# Mutating a nanobody against yeast YDL144C

The target is the uncharacterized protein YDL144C from Saccharomyces cerevisiae.

Target sequence: MSRILVIGAGGVGVITALSLWLKKESDVSLVVRSDYDRVLKHGYTIESCDYGRLEGWRPHHIYSSVEDAASAADNQGYNYIVVTTKNIIDGPVNSRVSNIIRPVLEKNKELHGPQLTTHILLVQNGIDIEKEIWAEFPREQYRYTVLSGIQLIGSTKIGSGHISQVGQDHLSCGAFDPQDAAAIQAANDFVRMYSNEGQNFVEFDPRVRYSRWKKLLYNAAINTSTALVGLDVPRCLEFGVNKKSTEIEVFHPAMREIIAIAASEGIIIEEEFITMFTEITRKKVFKPSMCVDCEKGQLMELEVILGNPIRIAKRNGVATPTLSILYNLLVLVQAKLKERKGLLKFDEKTATLVDE

Starting nanobody, numbered sequentially rather than by an antibody scheme: QLQLVESGGGLVQAGGSLRLSCTASGSTEAMGWFRQGPGKEREFVAVISGSGGKTYYVDSVKGRFTISRDNAKNTLYLQMNSLKSEDTAVYYCAARGYEGWYFDYWGKGTRVTVSS

Predicted starting complex, target first:
């Protein structure tokens, strides 16, 4: 029986924990920070297009912190760590994924030494998100695999202990290292444990890098543009000059630049996906996740969605005029969000940053 | 260590053609061409999949350059037609090994000069 720790109790994390719990093949733990007391006492209220309505629901275990989850994992340890938090690499140091998961990895190593392989599943947007894990946890000292989860789901925390899922759960799960047999097996096992026949859609992903670069067409062009202007996709398209300029002058050029960057890394994405991603939400009046995060005053996944591809483009000599404008404007939006959170301070008397 | 050796560079008149070759010492996944013009940073030109079934070209060379490969010979080609002075550069072959995630293997380059 696999022991699974889900880190992050937003809309994605709670539905992830629910799907694993419903399958009855796993011992499911969830880290619930600010909502811990509410969920401990009353459980979750969940309205799910996939799983129906639930009231008073809890996974097998809940914890108020990763440190508490690591301590409570007596002599057993966790087989899977599922990270569903936003990956804000330009945020506080303690929000880095490596720092978030370190207590669990250290406890697993203390309890089992090399006998337990820890499977780290990153259910986060962007590219190059696995590199921090490989850099921070040398394979000589830690036994682990790194897995990719690409989740297309419309799930939102609408209140303390309240989750609304209006978009069907689609998860693609695979190994970041396509030659790591243990990672491939662990990804296939997770697909089996997550699958609820007829209620969700989950598949093994044999080409994680291709899939992440492909999804980046939407994230880097559309999530970013909608977040910058605070509009849903249909409005962005209809409000454009002659109802055309947004797609012709913003979305398509940004997507073409991503295709060029991916190609410079040896990953060839078909140009037909530019049209597919432009049309897939044209008639769906809702805001993509980055736009929603920005409206809630939360930091955006800016570096893994735009910063990392732009840095690759610079190394490889690929021009990114559209992405660079989007990135630099969103850097200002991110700074505004950081200032409101107290992570950045501007001295209005001197017109300079404090503590730079 | 995978070795890549380019050949076929030279001096050519504008509007002319050249064919570059790159021989790899073993099998590779994706292969590509990069170039570095005088006083410029290295830039991506074109890539071909391991099987040879898919290609990509930057806009500045699309329609003029053709990338191809012969996997039996471990050889990559770049057919360059309708050459322009802007194509003057050292051309580098790059390859991704089956064990790697990136273009980790590079040739030393072959010089192409396009005279007006």
């Amino acid at each position: 029986m696999s022991r699974i720790l889900v880190i992050g109790a937003g809309g994605v994390g709670v539905i992830t924990a629910l799907s694993l719990w419903l399958k009855k093949e796993s011992d499911v733990s969830l880290v619930v920070r600010s909502d811990y007391d509410r969920v401990l006492k009353h459980g979750y209220t969940i309205e799910s297009c996939d799983y129906g309505r639930l009231e008073g629901w809890r996974p097998h275990h809940i914890y108020s912190s990763v440190e508490d989850a690591a301590s409570a994992a007596d002599n057993q340890g966790y087989n899977y760590i599922v990270v569903t938090t936003k990956n804000i690499i330009d945020g506080p140091v303690n929000s880095r994924v490596s720092n978030i998961i370190r207590p669990v990895l250290e406890k697993n190593k203390e309890l089992h030494g090399p006998q337990l392989t820890t499977h780290i599943l990153l259910v986060q947007n962007g590219i190059d998100i696995e590199k921090e894990i490989w850099a921070e946890f040398p394979r000589e000292q830690y036994r682990y695999t790194v897995l990719s989860g690409i989740q297309l789901i419309g799930s939102t925390k609408i209140g303390s202990g309240h989750i609304s899922q209006v978009g069907q759960d689609h998860l693609s799960c695979g190994a970041f290292d396509p030659q790591d047999a243990a990672a491939i097996q662990a990804a296939n096992d997770f697909v089996r444990m997550y699958s609820n026949e007829g209620q969700n859609f989950v598949e093994f992903d044999p080409r994680v890098r291709y899939s992440r670069w492909k999804k980046l067409l939407y994230n880097a062009a559309i999530n970013t543009s909608t977040a910058l202007v605070g509009l849903d996709v249909p409005r962005c398209l209809e409000f454009g000059v002659n109802k055309k300029s947004t797609e012709i002058e913003v979305f398509h050029p940004a997507m073409r630049e991503i295709i060029a960057i991916a190609a410079s890394e040896g990953i060839i994405i078909e140009e037909e996906f530019i049209t597919m991603f432009t049309e897939i939400t044209r008639k769906k009046v809702f805001k993509p996740s980055m736009c929603v995060d920005c409206e809630k005053g939360q930091l955006m996944e800016l570096e893994v969605i735009l910063g990392n591809p732009i840095r690759i483009a610079k190394r490889n000599g690929v021009a990114t005029p559209t992405l660079s404008i989007l990135y630099n404007l969103l850097v200002l939006v991110q700074a505004k969000l950081k200032e409101r959170k107290g992570l950045l301070k501007f001295d209005e008397k001197t017109a300079t940053l404090v503590d730079e | 260590q995978l070795q890549l050796v380019e050949s076929g560079g030279g001096l050519v008149q504008a509007g002319g053609s050249l064919r570059l070759s790159c021989t790899a010492s073993g099998s590779t996944e994706a292969m590509g061409w990069f170039r570095q013009g005088p006083g410029k940073e290295r830039e991506f030109v074109a890539v071909i999949s391991g099987s040879g079934g898919k290609t990509y070209y930057v806009d500045s060379v699309k329609g003029r350059f053709t990338i191809s490969r012969d996997n039996a010979k471990n050889t990559l080609y770049l057919q360059m037609n309708s050459l322009k002075s802007e194509d003057t550069a050292v051309y580098y072959c790059a390859a991704r090994g089956y064990e790697g995630w990136y273009f980790d293997y590079w040739g030393k380059g072959t010089r192409v000069t396009v005279s007006s």

All structures and binding effects here are computed predictions, so experiments might show something different.

## 1. Positions 54 and 102

The first variant changes lysine 54 to arginine and tyrosine 102 to serine. The binder's Lys54 forms a salt bridge with target Glu270 and lies against Ile268, near the like-charged Arg207. Tyr102 rests on target Lys131 and Arg209.

Predicted affinity goes up sharply, and this becomes the working design. Arg54 keeps the lysine's contacts and adds a hydrogen bond to the target's Ile268 backbone, while Ser102 only grazes target Arg209 and Glu265. Either the added bond or the removal of a bulky ring could be responsible.

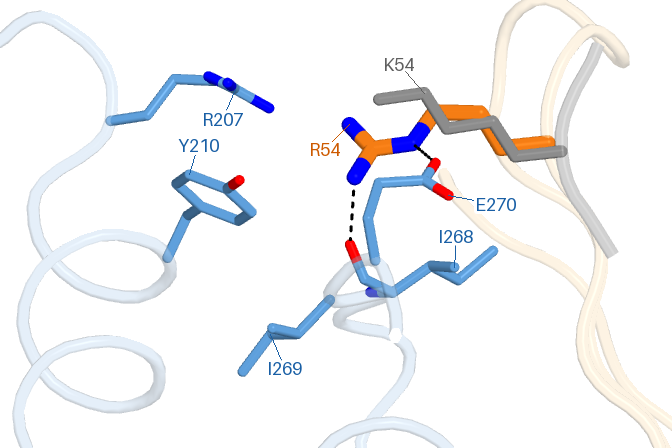
Lysine 54 to arginine, with the old side chain gray, the new one orange, and target residues including Arg207, Ile268 and Glu270 blue. Throughout, dashed lines are the polar contacts of just the one model drawn; the text goes by what most predictions agree on, which may be fewer bonds.

## 2. Positions 30 and 98

Next come alanine 30 to glutamine and tyrosine 98 to threonine. Ala30 sits against target Gly266, and Tyr98 brushes target Gln179.

Introduce the pair and you get a decline in predicted binding, so neither is kept. Gln30 still meets Gly266, and Thr98 makes a backbone hydrogen bond to Gln179. These contacts don't explain the decline, though glutamine may be too long for its spot.

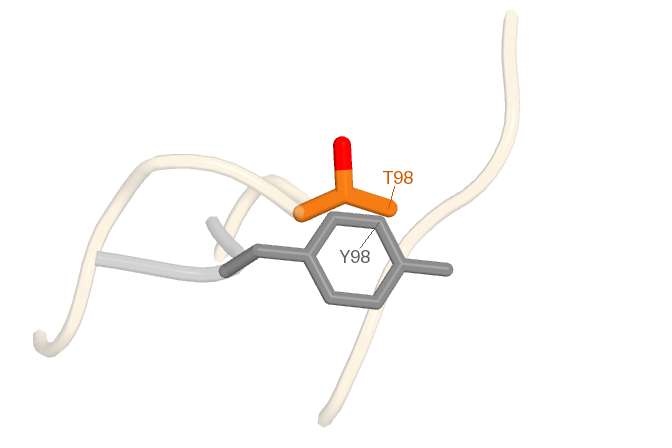
Tyrosine 98 to threonine, with the old binder laid onto the new pose.

## 3. Positions 54 and 95

This variant takes arginine 54 to lysine and alanine 95 to arginine. Arg54 engages target Ile268 and Glu270, whereas Ala95 has no steady contact with the target.

For this binder, the combination badly hinders predicted binding and is dropped. The nanobody can no longer be placed reliably, so there are no new contacts to interpret. Lysine was already compatible with the starting interface, which casts suspicion on Arg95: a long, charged side chain at the base of CDR3 might disturb that loop.

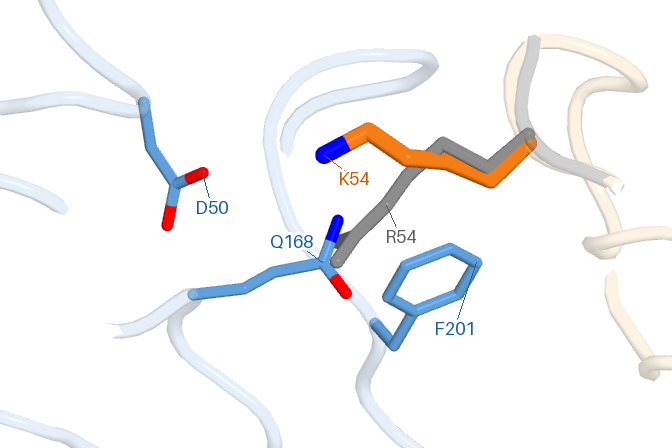
Arginine 54 to lysine, with the old binder laid onto the new pose and target Asp50, Gln168 and Phe201 drawn.

## 4. Positions 30, 54 and 99

The mutations are alanine 30 to serine, arginine 54 to lysine and glutamate 99 to serine. On the target, the old residues touch Gly266, the Ile268/Glu270 pair and, faintly, Gln179, respectively.

All told, the variant is predicted to bind more strongly, and all three mutations carry forward. Ser30 hydrogen-bonds to the Gly266 backbone, Ser99 settles against Gln179, and the binder's Trp101 gains contact with target Glu130. Lys54 keeps the salt bridge but loses the backbone bond, so arginine is apparently dispensable. The small serines plausibly fit close against the target's loops.

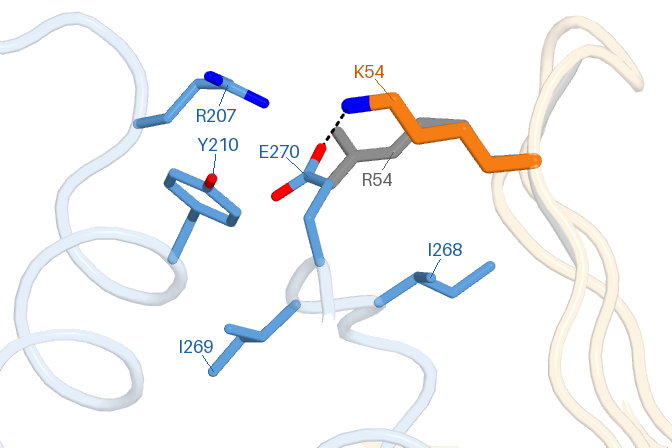
Arginine 54 to lysine beside target Arg207, Ile268 and Glu270.

## 5. Positions 27 and 99

Here we have serine 27 to phenylalanine and serine 99 to glutamate. Ser27 has no stable target partner, while Ser99 lies against target Gln179.

Predicted affinity goes down, and the working design stands. Phe27 finds no partner either, Glu99 only skims target Pro178 and Gln179, and the binder's Trp101 loses its contact with Glu130. An acid at 99 may sit poorly near target Asp177, which would fit variant 4, but Phe27 could share the blame.

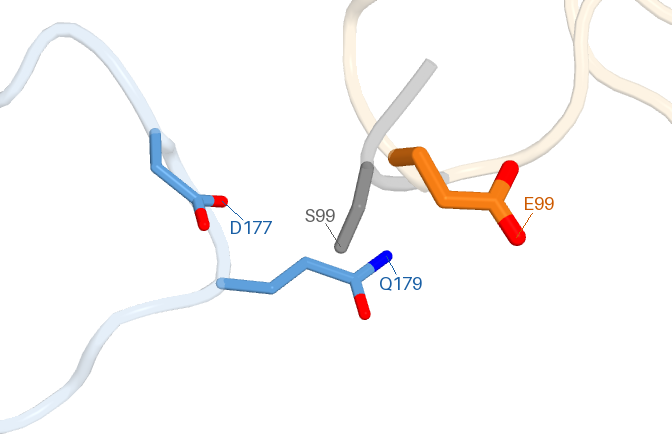
Serine 99 to glutamate near target Asp177 and Gln179.

## 6. Positions 50 and 98 to 101

This variant combines glycine 50 to aspartate, tyrosine 98 to tryptophan, serine 99 to glycine, glycine 100 to serine and tryptophan 101 to arginine. Gly50 has no steady contact, Tyr98 and Ser99 meet target Gln179, and Gly100 grazes target Arg209. Trp101 lies among target Glu130, Lys131, Trp134, Phe176 and Arg209, hydrogen-bonding to Glu130.

Make all five changes and you get an improvement in modelled binding, giving a new working design. Arg101 forms a salt bridge with Glu130 and keeps contact with Lys131, Trp134 and Arg209, while the other four touch the target lightly or not at all. The new charge pair may outweigh repulsion from Arg209, although no variant isolates it.

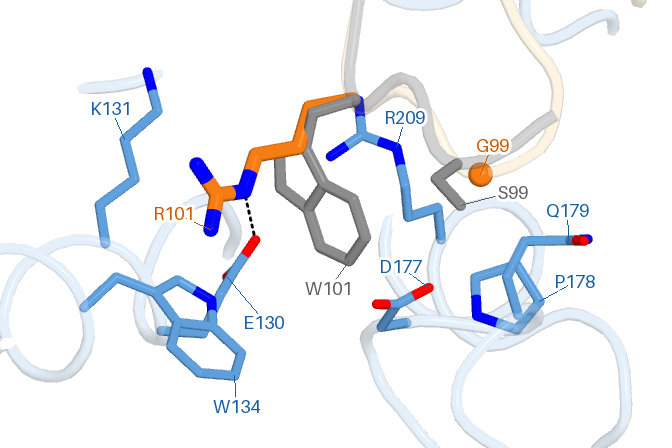
Tryptophan 101 to arginine and serine 99 to glycine, with target residues including Glu130, Trp134, Asp177 and Arg209.

## 7. Positions 99 and 100

Now it is glycine 99 to histidine and serine 100 to glycine. Gly99 just reaches the target loop from Asp177 to Gln179, and Ser100 brushes target Arg209.

For this binder, the pair is predicted to be roughly neutral, and it is not adopted. His99 hydrogen-bonds to Asp177, and both it and the binder's Trp98 rest on Gln179. Extra contacts evidently don't guarantee a gain, perhaps because polar groups must give up water to make them.

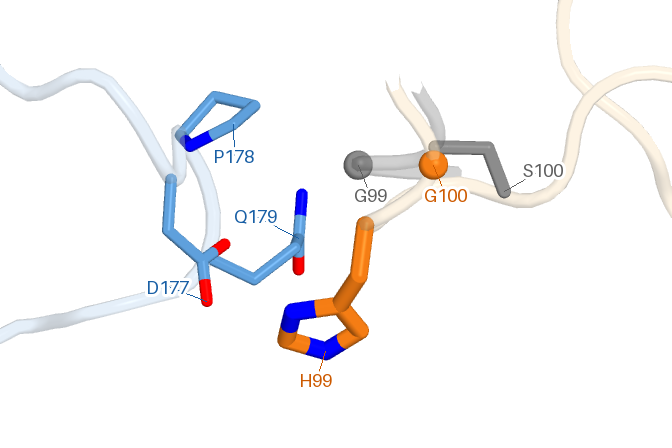
Glycine 99 to histidine and serine 100 to glycine, with target Asp177, Pro178 and Gln179.

## 8. Position 49

The only mutation is serine 49 to aspartate, at a residue in marginal contact with target Ile268.

Overall, the variant is expected to bind about as before, so the working design is unchanged. Aspartate is just as marginal there, probably leaving its charge with little to act on.

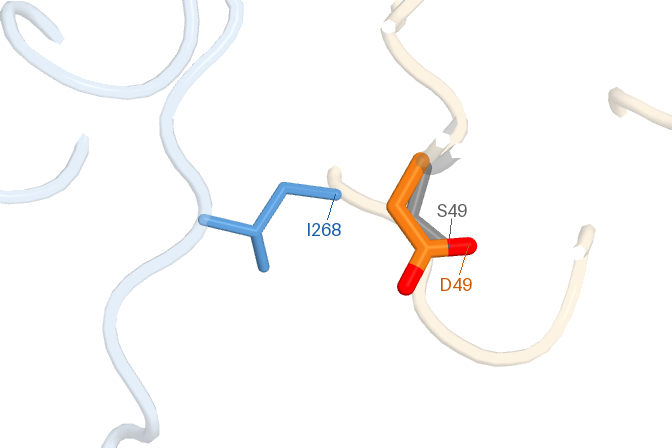
Serine 49 to aspartate beside target Ile268.

## 9. Positions 49, 50 and 99

Serine 49 to aspartate now comes with aspartate 50 to proline and glycine 99 to serine. Ser49 grazes target Ile268, the binder's Asp50 has no steady partner, and Gly99 skims the target's Asp177 loop.

Predicted affinity edges up slightly, and all three are kept. Contacts at 49 and 50 are unchanged, but Ser99 hydrogen-bonds to Asp177 and joins Trp98 against target Gln179. Serine is a plausible contributor, though proline could also help by stiffening its own loop.

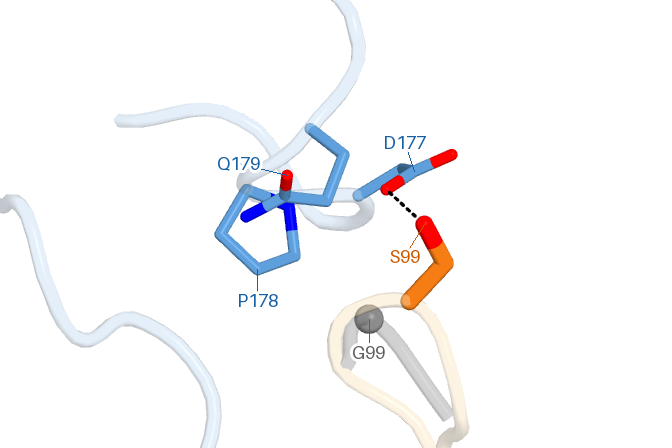
Glycine 99 to serine beside target Asp177, Pro178 and Gln179.

## 10. Positions 50 and 100

This variant changes proline 50 to serine and serine 100 to glycine. Pro50 makes no lasting target contact, and Ser100 only just reaches target Arg209.

Introduce both and you get no real shift in predicted binding, so neither carries forward. The contacts stay the same, and the result argues against proline's stiffness mattering much.

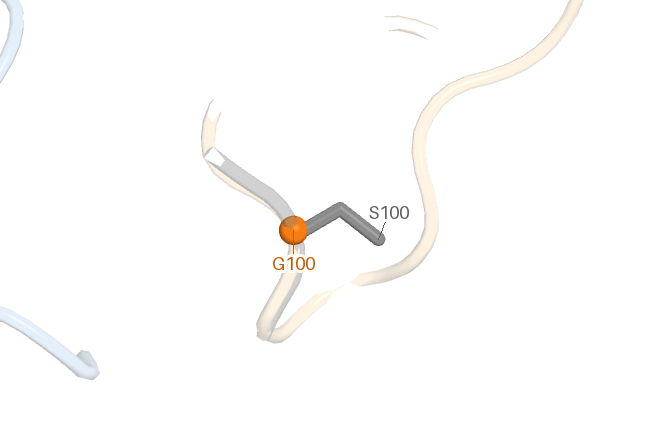
Serine 100 to glycine, with no target residue close enough to draw.

## 11. Positions 50, 99 and 100

Proline 50 to serine and serine 100 to glycine are joined by serine 99 to alanine. Of the old residues, only Ser99 is closely engaged, with target Asp177 and Gln179.

For this binder, the trio is about neutral in predicted binding and is left out. Ala99 still lies on Gln179 but loses the Asp177 hydrogen bond. Meanwhile, the binder's Arg96 gains a hydrogen bond to the target's Gly266 backbone, and Trp98 gains a backbone bond to Gln179. The serine's bond is presumably either minor or compensated.

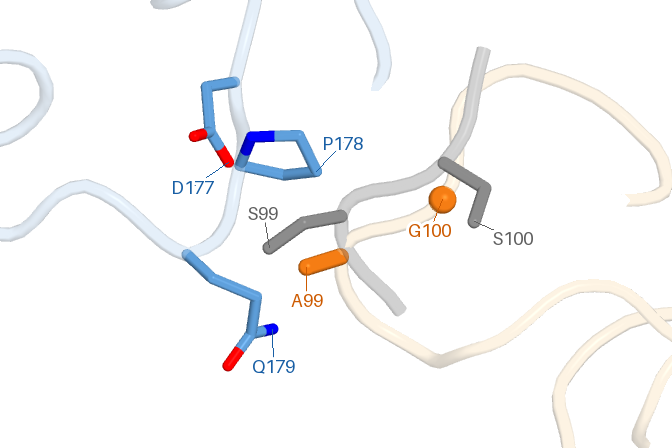
Serine 99 to alanine and serine 100 to glycine, with target Asp177, Pro178 and Gln179.

## 12. Positions 56 and 102

The mutations are tyrosine 56 to valine and serine 102 to asparagine. Tyr56 covers Ile259, Ala260 and Ala263 on a target helix, while Ser102 brushes target Glu265.

All told, the variant is predicted to bind far more weakly and is discarded. Val56 touches target Ile259, Ala263 and Ile268 but misses Ala260, and the binder's Phe34 shifts from target Asn316 to Ser264. Asn102 makes only glancing contacts. Valine probably covers this hydrophobic patch less well than a ring does, though extra bulk at 102 could also hurt, consistent with variant 1.

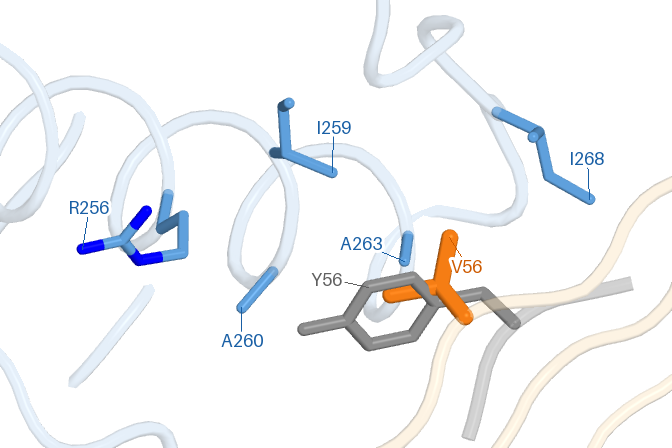
Tyrosine 56 to valine, with target residues including Ile259, Ala260, Ala263 and Ile268.

## 13. Position 50

Proline 50 to serine is tried alone, at a site with no steady target contact.

Predicted affinity is essentially flat, and proline stays. Serine doesn't engage the target either, suggesting a tolerant position.

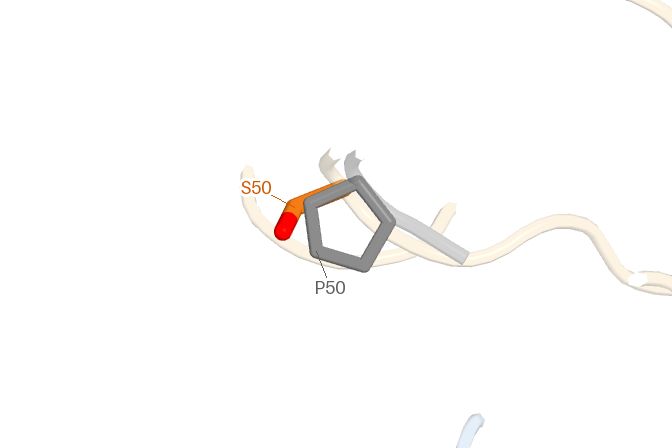
Proline 50 to serine, with no target residue near enough to show.

## 14. Position 100

Serine 100 to glycine is also tried alone, replacing a residue that grazes target Arg209.

Make this swap and you get no appreciable shift in computed binding, so serine stays. Gly100 keeps the faint contact. The binder's Arg101 loses a salt bridge that it makes with target Asp128 in the working design, which suggests that this bridge is not critical.

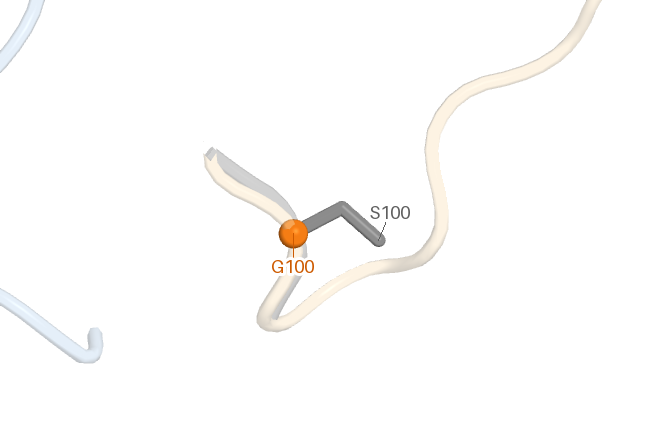
Serine 100 to glycine, with no target residue within drawing range.

## What the target wants from a binder

The best design overall is variant 9: QLQLVESGGGLVQAGGSLRLSCTASGSTESMGWFRQGPGKEREFVAVIDPSGGKTYYVDSVKGRFTISRDNAKNTLYLQMNSLKSEDTAVYYCAARGWSSRSFDYWGKGTRVTVSS

It is predicted to bind far better than the starting nanobody, with a confidently modelled interface. It differs from the start by Ser30, Asp49, Pro50, Trp98, Ser99, Ser100, Arg101 and Ser102.

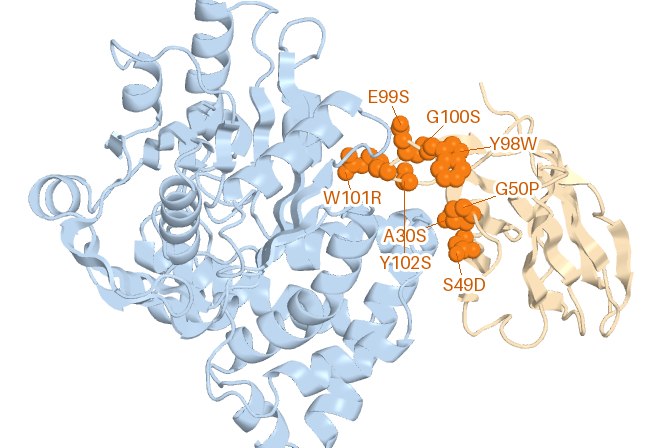
The final complex, with the target pale blue, the binder pale orange and the side chains that differ from the start as orange spheres.

The predictions favor keeping a hydrophobic, largely aromatic face against the target stretch from Ile259 to Ile268. The binder's Phe44, Val47, Tyr56 and Phe103 supply it, with Phe34 alongside on target Asn316. Only Tyr56 is varied here, so the case for the others rests on their contacts.

Around that face, they favor positive side chains opposite target acids: lysine or arginine at 54 for Glu270, and arginine at 101 for Glu130. Small residues appear to suit binder positions 30, 99 and 102, with Ser30 bonding to the target's Gly266 backbone, although 99 also tolerates histidine. Positions 49, 50 and 100 seem largely indifferent to the swaps tried.

The predictions argue against valine at 56, arginine at 95, glutamate at 99 and larger residues at 30 or 102. Each of those warnings is an inference from mutations made in combination.